# Side-chain substitutions in a nanobody against a type 11 methyltransferase

The site on this type 11 methyltransferase from Actinomycetes mixes aromatic and aliphatic side chains with charges of both signs. A binder must cover nonpolar surface there without stranding polar groups away from water or a partner.

Target sequence: MDMDPRVRRRYEVYDEDQRLRRPGLGDLVRLRTWDIFDRYVPTGVRVADIGGGPGIHADRLARGDREVLLFDPMPGHVEIARGRGTFQAEIAEARQVPLDDASVDVVLLMGPLYHLVEPEDRLAALREAARVLRPGGLILAEIITRYAWVMDATGKGLLGEPGTWDDFDWIARTGVSKDPDQVVDGSFFAYFHRPEELRAELTQAGFEDVELLAVEGFAGLFGDLAERMREPGDLLRALRITEAEPSMLGASAHVLGLARSCPNPASR

Starting nanobody (VHH, 116 residues): QLQLVESGGGLVQAGGSMRLSCAASGSFSMFVTGWHRQAPGKQRELVAAIFLRKTDYDDSVKGRFTISRDNTKNTVYLQMNSLKVEDTAVYYCARTHVFAPDEYYWGQGTQVTVSS

Co-folded model of the target and the binder:
């Protein structure tokens, strides 16, 4: 099933806007994420894509024999997602998802955690994911890591830009993309996790068997990444070898946390 | 909700100049800021983008339009010179975080009308 031409056009415009990003990095992150999905998300299951944006992941999974329900707080994202035609999409935010308890097999949380700078808000989103998951269900949660910005700026040759060192120092110390006392309306807020913070938050929300996987791993800093991504197979294979290595986690701009909901949760 | 406020649009004669402003709440060096336009009956298209000191332009506006920013005012500008009737459109400021590329935040838009 081909994408609706109107949705494809909006997607193509978005891709062109990525020209100022590191060439090939977006493809690397997407292909790595989809490799992890292919290995961990069985076919024939029900998936809640919470904070799924315009539905790139939801569409990929739905085309691979999965029932997908997407939720995102942004009406414009949900409109684009609905236009894909392969899954249902609704407006909702991650701390209050309109699904029954124990109604899905898999939850994707591929964005909400780095938009929730307060720990209690992140825990609320994780507990909501645990609520909608069936016992033994799988969560895949994405973070942006503590040093992602300084690593990205290094890879782009932008370390001399005025003001960036204060940002690097602030994020390294606090994990927050901007000083809370200087936030104005409409500022983009992000939280940059240390990988072990994600493990701790998943555990605190009641998840078990936590596994952390580096997405970009060591390849995120390659200067020739666009060239390597023309034939990515061997690079993707190499990254799979190192994905769970503790020393790779903090060096990767994105990390996925995978965990299981409690198989027999106590009645509340 | 997006907190991008466009200003500076209006009516201008062909061959004239106009400067659009996009004021953003808060300033992060991690944002790509772009100007897009949508003419009646057409799809929205990227016109120019800026990230730190790097800029990029659609071929149709190269040499005529200049994108720039003022970090002290958290504002991105689009200077439009040698305007043509075909530049008539609603111009939108858009912003995305480097690490959240699926999320685009749009302003409300400002009308630019170029009369012959």
């Amino acid at each position: 099933m081909d994408m609706d031409p109107r949705v494809r056009r909006r997607y193509e415009v978005y891709d062109e806007d990525q020209r100022l990003r590191r060439p090939g990095l977006g493809d690397l992150v997407r292909l790595r994420t989809w490799d992890i999905f292919d290995r961990y998300v069985p076919t024939g299951v029900r998936v809640a894509d919470i904070g799924g944006g315009p539905g790139i992941h939801a569409d990929r999974l739905a085309r691979g024999d999965r029932e997908v329900l997407l939720f995102d707080p942004m009406p414009g994202h949900v409109e684009i997602a609905r236009g894909r035609g392969t899954f249902q999409a609704e407006i909702a935010e991650a701390r209050q998802v309109p699904l029954d308890d124990a109604s899905v097999d898999v939850v994707l949380l591929m964005g909400p955690l780095y938009h929730l700078v307060e720990p209690e808000d992140r825990l609320a989103a994780l507990r909501e994911a645990a609520r909608v998951l069936r016992p033994g269900g799988l969560i895949l949660a994405e973070i942006i890591t503590r040093y992602a910005w300084v690593m990205d700026a290094t890879g782009k040759g932008l370390l001399g830009e005025p003001g960036t060192w204060d940002d690097f120092d602030w994020i390294a110390r606090t994990g927050v993309s901007k000083d809370p006392d200087q936030v104005v309306d409409g500022s983009f807020f992000a939280y940059f996790h240390r990988p072990e913070e994600l493990r701790a938050e998943l555990t605190q929300a009641g998840f078990e068997d936590v596994e952390l996987l580096a997405v970009e791993g060591f390849a995120g800093l390659f200067g020739d990444l666009a060239e390597r991504m023309r034939e990515p197979g061997d690079l993707l294979r190499a990254l799979r070898i190192t994905e769970a290595e503790p020393s790779m986690l903090g060096a990767s701009a994105h990390v996925l946390g995978l965990a299981r909901s409690c198989p027999n949760p106590a009645s509340r | 909700q997006l907190q991008l406020v466009e200003s500076g649009g209006g009516l201008v004669q062909a061959g004239g100049s106009m400067r659009l402003s996009c004021a953003a709440s808060g300033s992060f060096s991690m944002f790509v800021t772009g100007w897009h336009r949508q003419a009646p009956g057409k799809q929205r298209e990227l016109v120019a983008a800026i990230f730190l000191r790097k800029t990029d332009y659609d071929d149709s506006v190269k040499g005529r339009f200049t994108i720039s920013r003022d970090n002290t005012k958290n504002t991105v500008y689009l200077q439009m010179n040698s305007l043509k009737v075909e530049d008539t459109a609603v111009y939108y400021c858009a912003r995305t975080h480097v690490f959240a590329p699926d999320e685009y935040y749009w302003g409300q838009g400002t009308q630019v009308t170029v009369s012959s």

All structures and effects on binding are computed rather than measured, each outcome reflecting how a prediction model judges the interface. Numbering is sequential along each chain, not by an antibody scheme. Each design derives from the baseline, the best design up to that point.

## CDR3 and the flanking CDR1 and CDR2 loops

The binder bearing H97L is predicted to stick to the target far better than the starting design. In CDR3, His97 rests against target Phe188. Leu97 keeps that contact in a shifted pose, adds target Tyr114 and Trp149, and hydrogen-bonds through its backbone to target Arg21. These aromatic surroundings appear to prefer a nonpolar side chain to an imidazole. This design becomes the baseline.

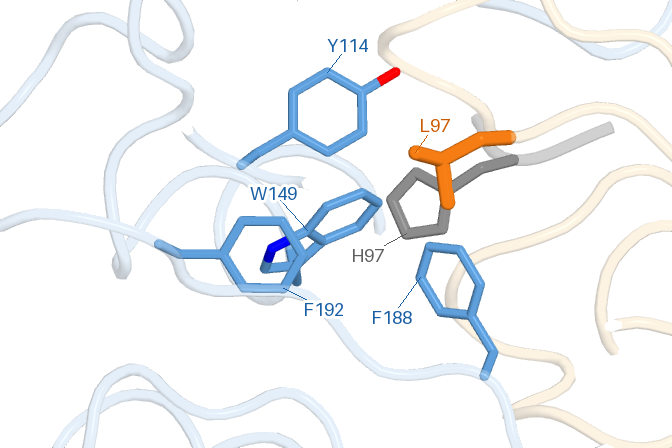
H97L with target Tyr114, Trp149, Phe188 and Phe192, showing the old side chain in gray, the new in orange and target residues in blue. The close-ups each come from a single predicted structure, whose polar contacts are dashed; the text goes by what most predictions agree on, which may be fewer bonds.

Assuming the binder acquires S27D, the modelled complex is far less stable. Ser27 in CDR1 hydrogen-bonds to target Asp167, whereas Asp27, in an altered pose, only grazes target Lys178 and the loop around Ser187. In this baseline, replacing a hydrogen-bond donor with a carboxylate beside another acid plausibly explains the loss.

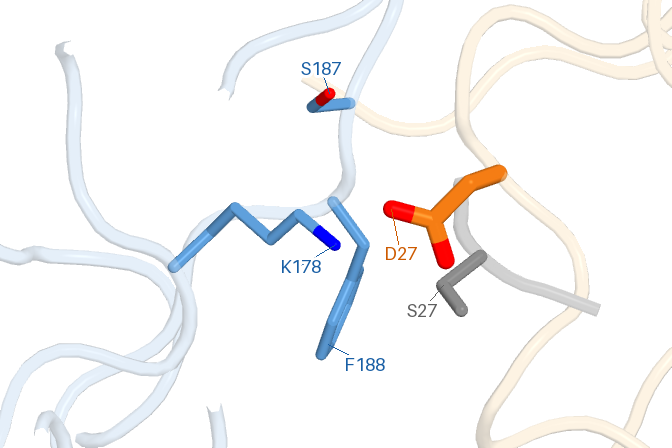
S27D with target Lys178, Ser187 and Phe188, the old binder laid onto the new pose.

There is reason to expect that K54L with L97F makes binding stronger. Position 54 in CDR2 keeps target Leu158 but releases Leu20. The binder resettles, and its Phe97 lies against target Ile144, Phe188 and Ala190, while its Phe51 and Leu52 reach target Trp149. The larger ring may suit this nonpolar patch, although neither substitution is isolated. Both enter the baseline.

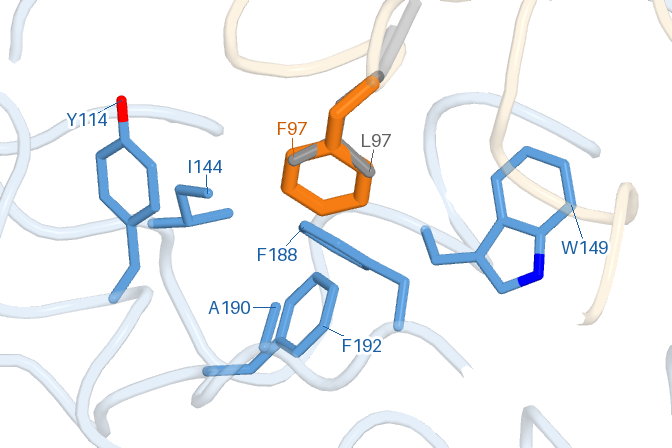
L97F with target Tyr114, Ile144, Phe188 and Ala190.

V32Q and F99W, applied together, yield a looser predicted binder. Gln32 in CDR1 gains contact with target Leu20 and a hydrogen bond to the Asp17 backbone. Binder Phe99 occupies a pocket lined by target Ile144, Ala148, Trp149, Asp152, Phe192, Ala253 and His254, and Trp99 retains all but Ala253. The indole may be too bulky, but the contacts do not settle the cause.

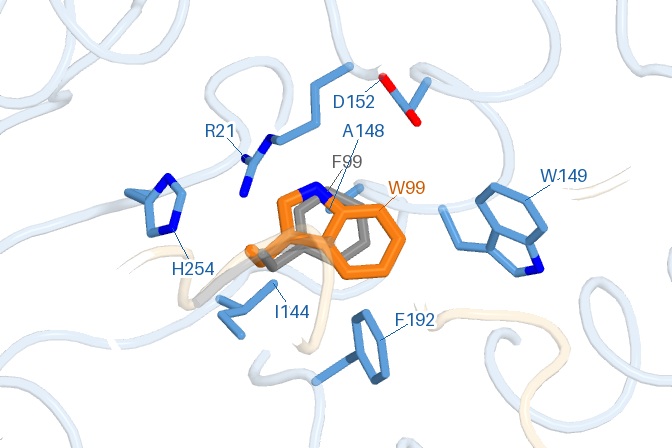
F99W with target Ile144, Trp149, Phe192 and His254.

The binder bearing A100Y is computed to engage the target about as tightly as the baseline does. Ala100 in CDR3 touches target Tyr114. Tyr100 also reaches target Ile144 and His254 and hydrogen-bonds to Glu142 and the Met110 backbone. However, the pose moves and binder Glu103 loses its hydrogen bond to target His115, perhaps offsetting the gains. Alanine stays.

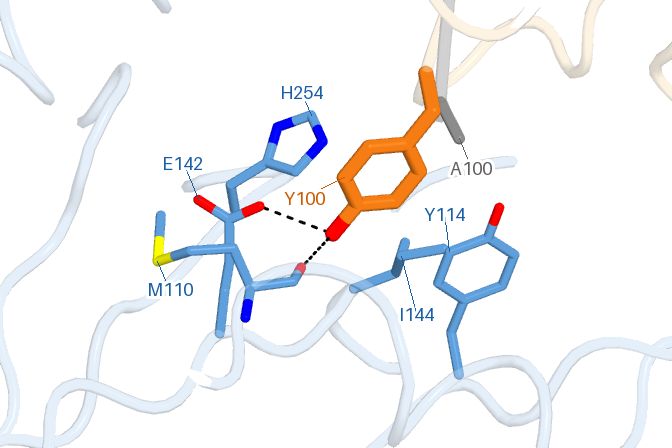
A100Y with target Met110, Tyr114, Glu142, Ile144 and His254.

The binder is altered by T96S, and its predicted grip stays about as it was. Thr96 in CDR3 has no lasting target contact, while Ser96 hydrogen-bonds to target Arg21. Such a bond may merely replace one to water. The baseline is unchanged.

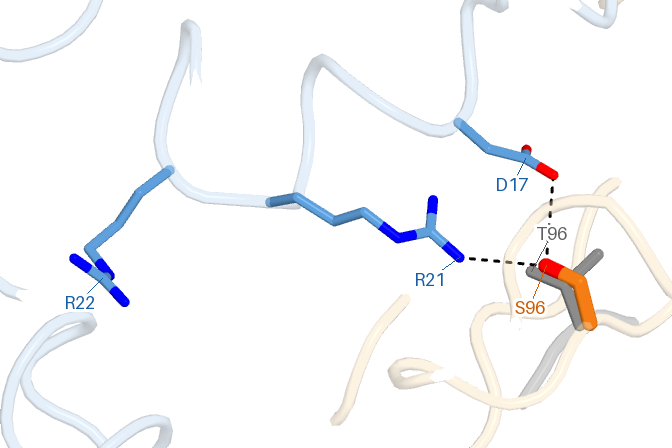
T96S with target Asp17, Arg21 and Arg22.

The binder bearing G26L, S27T, F31Y and T96N is predicted to stick about as well as the baseline. Despite a shifted pose, little changes locally: Leu26 leans on target Gly186, Thr27 skims the same loop, and Tyr31 preserves the contact with target Phe188. Binder Asn96, like threonine, finds no stable partner. None is retained.

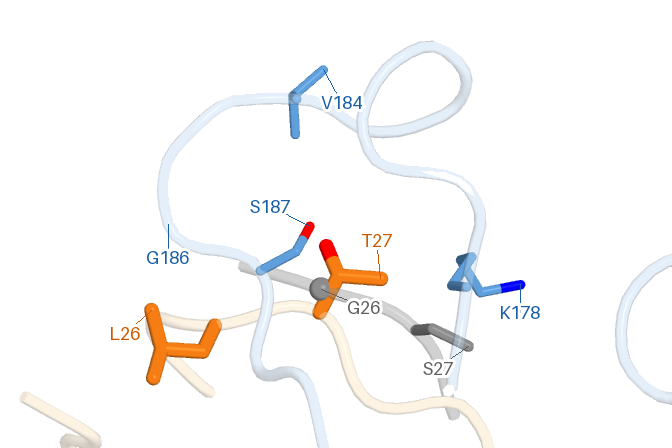
S27T and G26L with target Lys178, Val184, Gly186 and Ser187.

## The target's Trp149 pocket and nearby charges

Assuming the binder acquires T33R, R53E, T96L and F99V, the complex is expected to be far less stable. Glu53 replaces a CDR2 salt bridge to target Glu161 with a like-charge pairing. Val99 leaves target Ala148, Asp152 and Ala253 untouched. Binder Arg33 makes no consistent contact, and Leu96 meets target Arg21 as the pose shifts. Repulsion and an underfilled pocket are both plausible causes.

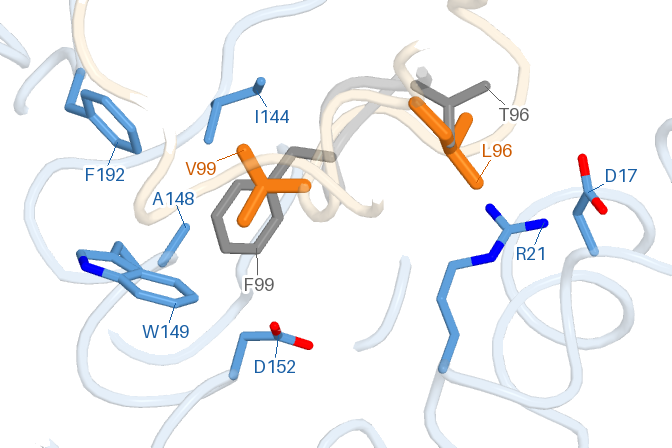
F99V and T96L with target Arg21, Ile144, Trp149 and Phe192.

There is reason to expect that S27D, S29R, V98I and Y104F together make binding neither stronger nor weaker. Asp27 now forms a salt bridge with target Lys178, and Arg29 converts a hydrogen bond with target Asp167 into another. Ile98 meets target Trp149, and Phe104 settles against target Tyr14 and Asp17. Binder Arg69 loses its salt bridge to target Glu161, but the contacts do not clearly explain the absence of a gain. The baseline stands.

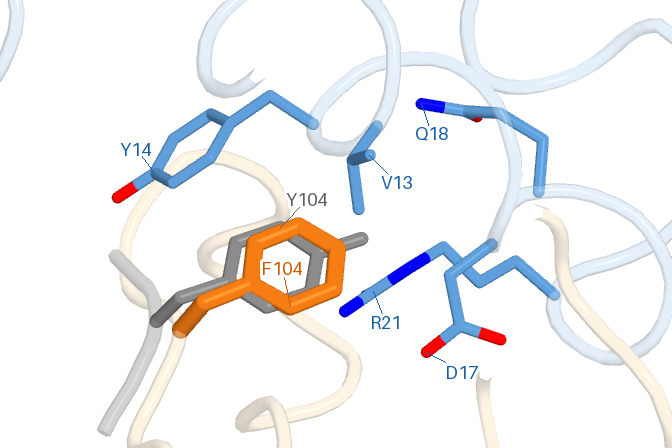
Y104F with target Val13, Tyr14, Asp17 and Gln18.

S29N, R53Y, L54I and Y105F, applied to the baseline, yield a binder modelled as looser. Asn29 drops the hydrogen bond to target Asp167. Tyr53 still touches target Glu161 but forfeits the salt bridge and a hydrogen bond to the Gly157 backbone. In the changed pose, Ile54 trades target Leu158 for Leu20, and Phe105 meets target Met74 and Phe188. The polar losses may outweigh the new packing.

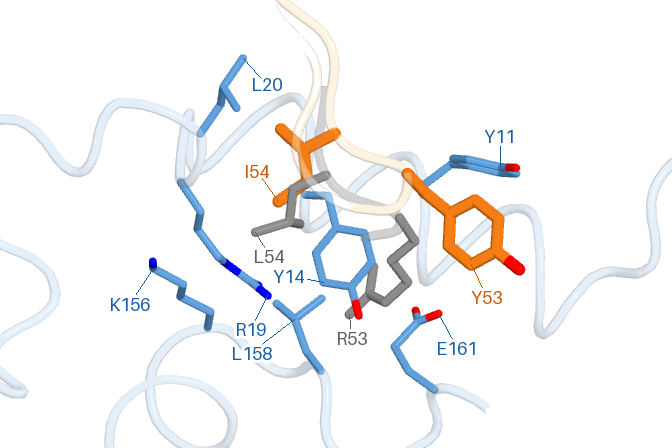
R53Y and L54I with target Leu20, Lys156, Leu158 and Glu161.

The binder bearing F99D is predicted to engage the target far less tightly than the baseline does. Phe99 fills the pocket around target Ile144, Trp149 and Phe192, but the aspartate variant cannot be placed reliably, so its contacts are unknown. Burying a short, charged side chain in this largely nonpolar space, near target Asp152, is probably costly.

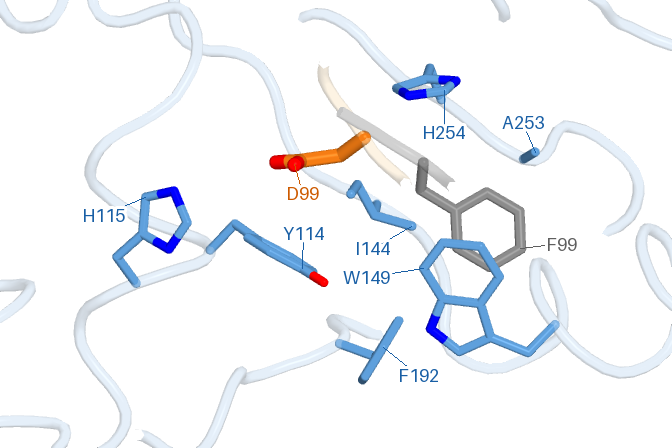
F99D with target Ile144, Trp149, Phe192, Ala253 and His254.

## The target's Leu158, Lys178 and Tyr14 surfaces

The binder is altered by S27D, V32T, L52F and Y104L, and its computed grip is thereby tightened. Asp27 pairs with target Lys178, touches Val183 and uses its backbone to hydrogen-bond with Ser187 and Phe188. Thr32 reaches target Leu20, Leu104 rests on target Tyr14, and Phe52 adds target Thr164 to the contacts leucine makes. No single substitution can take the credit, and all four enter the baseline. Aspartate at binder position 27 seems to depend on context: here it has a cationic partner and sacrifices no bond to target Asp167.

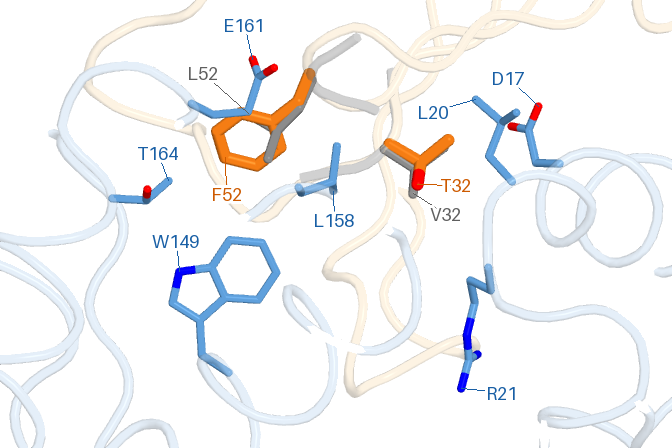
L52F and V32T with target Leu20, Trp149, Leu158, Glu161 and Thr164.

The binder bearing S29D and L54P is predicted to stick worse than the new baseline. Asp29 turns a hydrogen bond to target Lys178 into a salt bridge but sits near target Asp167, and binder Asp27 loses its backbone hydrogen bonds. Pro54 gives up target Lys156 and Leu158. Crowded negative charge, lost packing or both could be responsible.

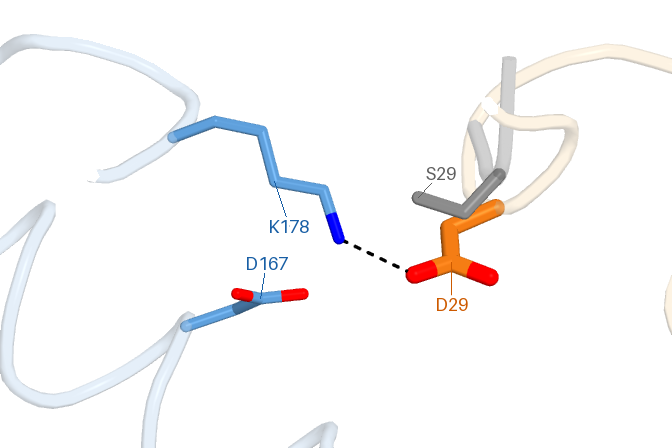
S29D with target Asp167 and Lys178.

Assuming the binder acquires P101I and E103T, the modelled complex is about as stable as before. Ile101 keeps a backbone hydrogen bond to target Tyr14 and exchanges packing against Arg21 for Tyr14 and Ile56. Thr103 preserves the hydrogen bond to target His115 and adds one to Tyr114. This stretch of CDR3 appears tolerant, and neither substitution is kept.

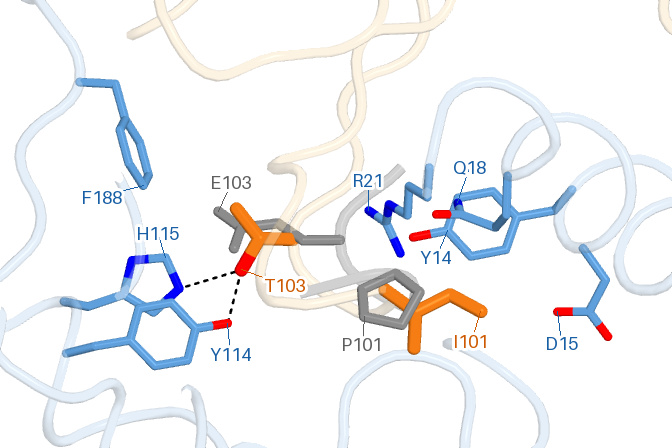
E103T and P101I with target Tyr14, Arg21, Tyr114 and His115.

There is reason to expect that G26T, T55S, A94N and T96Q leave binding strength much the same. Thr26 makes closer contact with target Val184 and Ser187, while binder Asp27 loses its hold on that loop, a possibly even trade. The other three positions have little or no target contact before or after. The baseline remains.

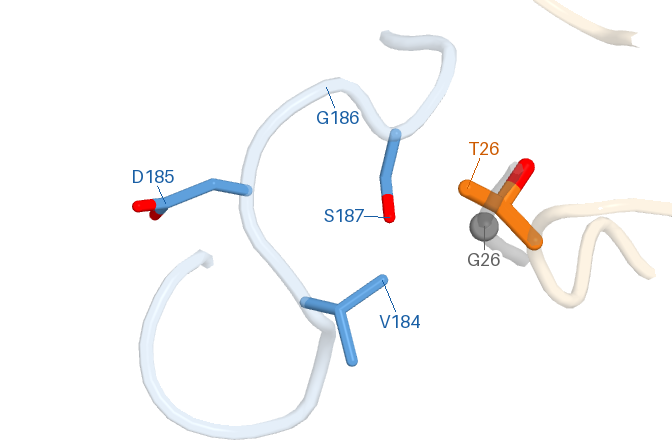
G26T with target Val184, Asp185, Gly186 and Ser187.

L54R, applied alone, yields a looser predicted binder. Like leucine, Arg54 touches target Lys156 and Leu158, and it also contacts Leu20 and hydrogen-bonds to its backbone. Binder Arg53, however, loses contact with target Leu158. A positive charge beside target Lys156 may cost more than the added bond returns.

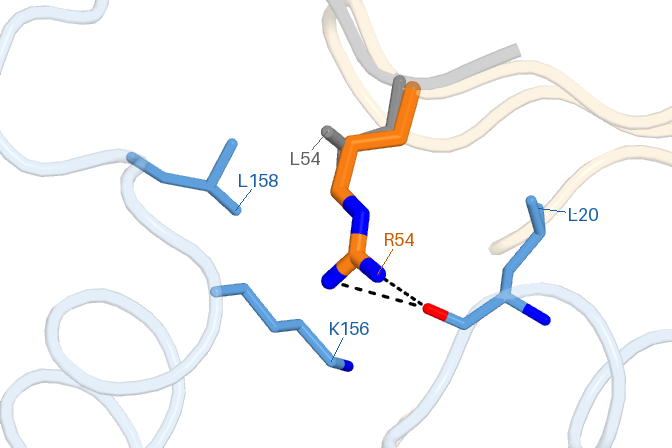
L54R with target Leu20, Lys156 and Leu158.

The binder bearing F52Y is expected to engage the target about as tightly as the baseline does. Either ring lies against target Trp149, Leu158, Glu161 and Thr164, and the hydroxyl forms no hydrogen bond with the target, which may explain the tie. Phenylalanine stays.

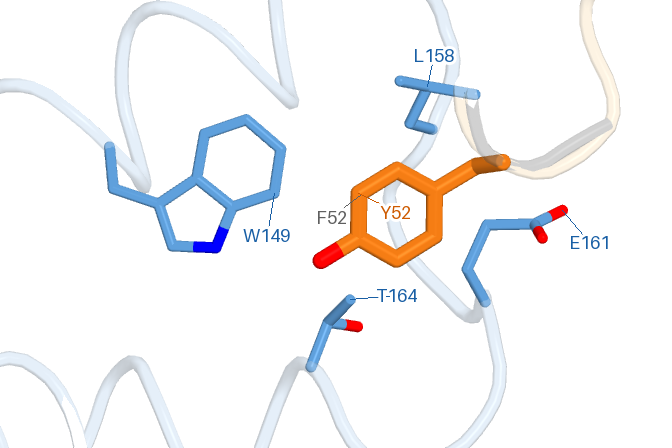
F52Y with target Trp149, Leu158, Glu161 and Thr164.

## The whole interface

The best design carries S27D, V32T, L52F, K54L, H97F and Y104L. Its interface is confidently modelled, and its predicted binding is far better than that of the starting design.

Its sequence: QLQLVESGGGLVQAGGSMRLSCAASGDFSMFTTGWHRQAPGKQRELVAAIFFRLTDYDDSVKGRFTISRDNTKNTVYLQMNSLKVEDTAVYYCARTFVFAPDELYWGQGTQVTVSS

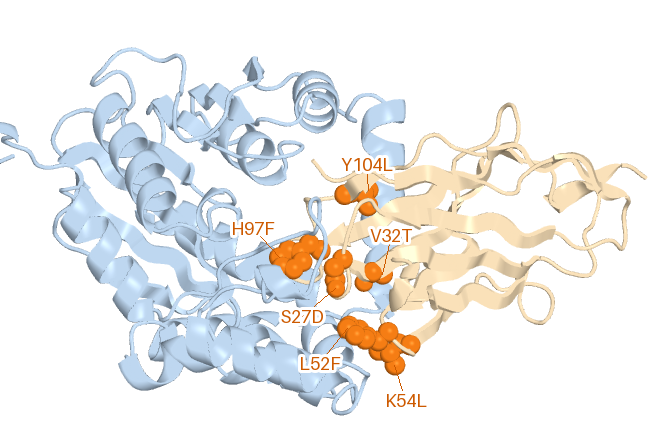
The final complex, with the target pale blue, the binder pale orange and side chains that differ from the start as orange spheres.

The predictions favor a nonpolar CDR3 core. Binder Phe99 fills the pocket around target Trp149, where aspartate is strongly disfavored and designs containing valine or tryptophan also fall behind. Binder position 97 suits leucine or phenylalanine against target Phe188.

In CDR2, they favor Phe51 and either phenylalanine or tyrosine at position 52, all against target Trp149 and Leu158. Binder Arg53 supplies the countercharge to target Glu161, and designs that replace it fare worse. Binder position 54, beside target Lys156, does better with leucine than with arginine.

In CDR1, the best design has serine at position 29 and pairs Asp27 with target Lys178, whereas acids directed toward target Asp167 are best avoided. Extra contacts at binder positions 26, 96, 100, 101 and 103 bring no predicted advantage in the designs tried. Overall, the predictions reward a well-fitted nonpolar core with compatible charges around it more than added contact alone.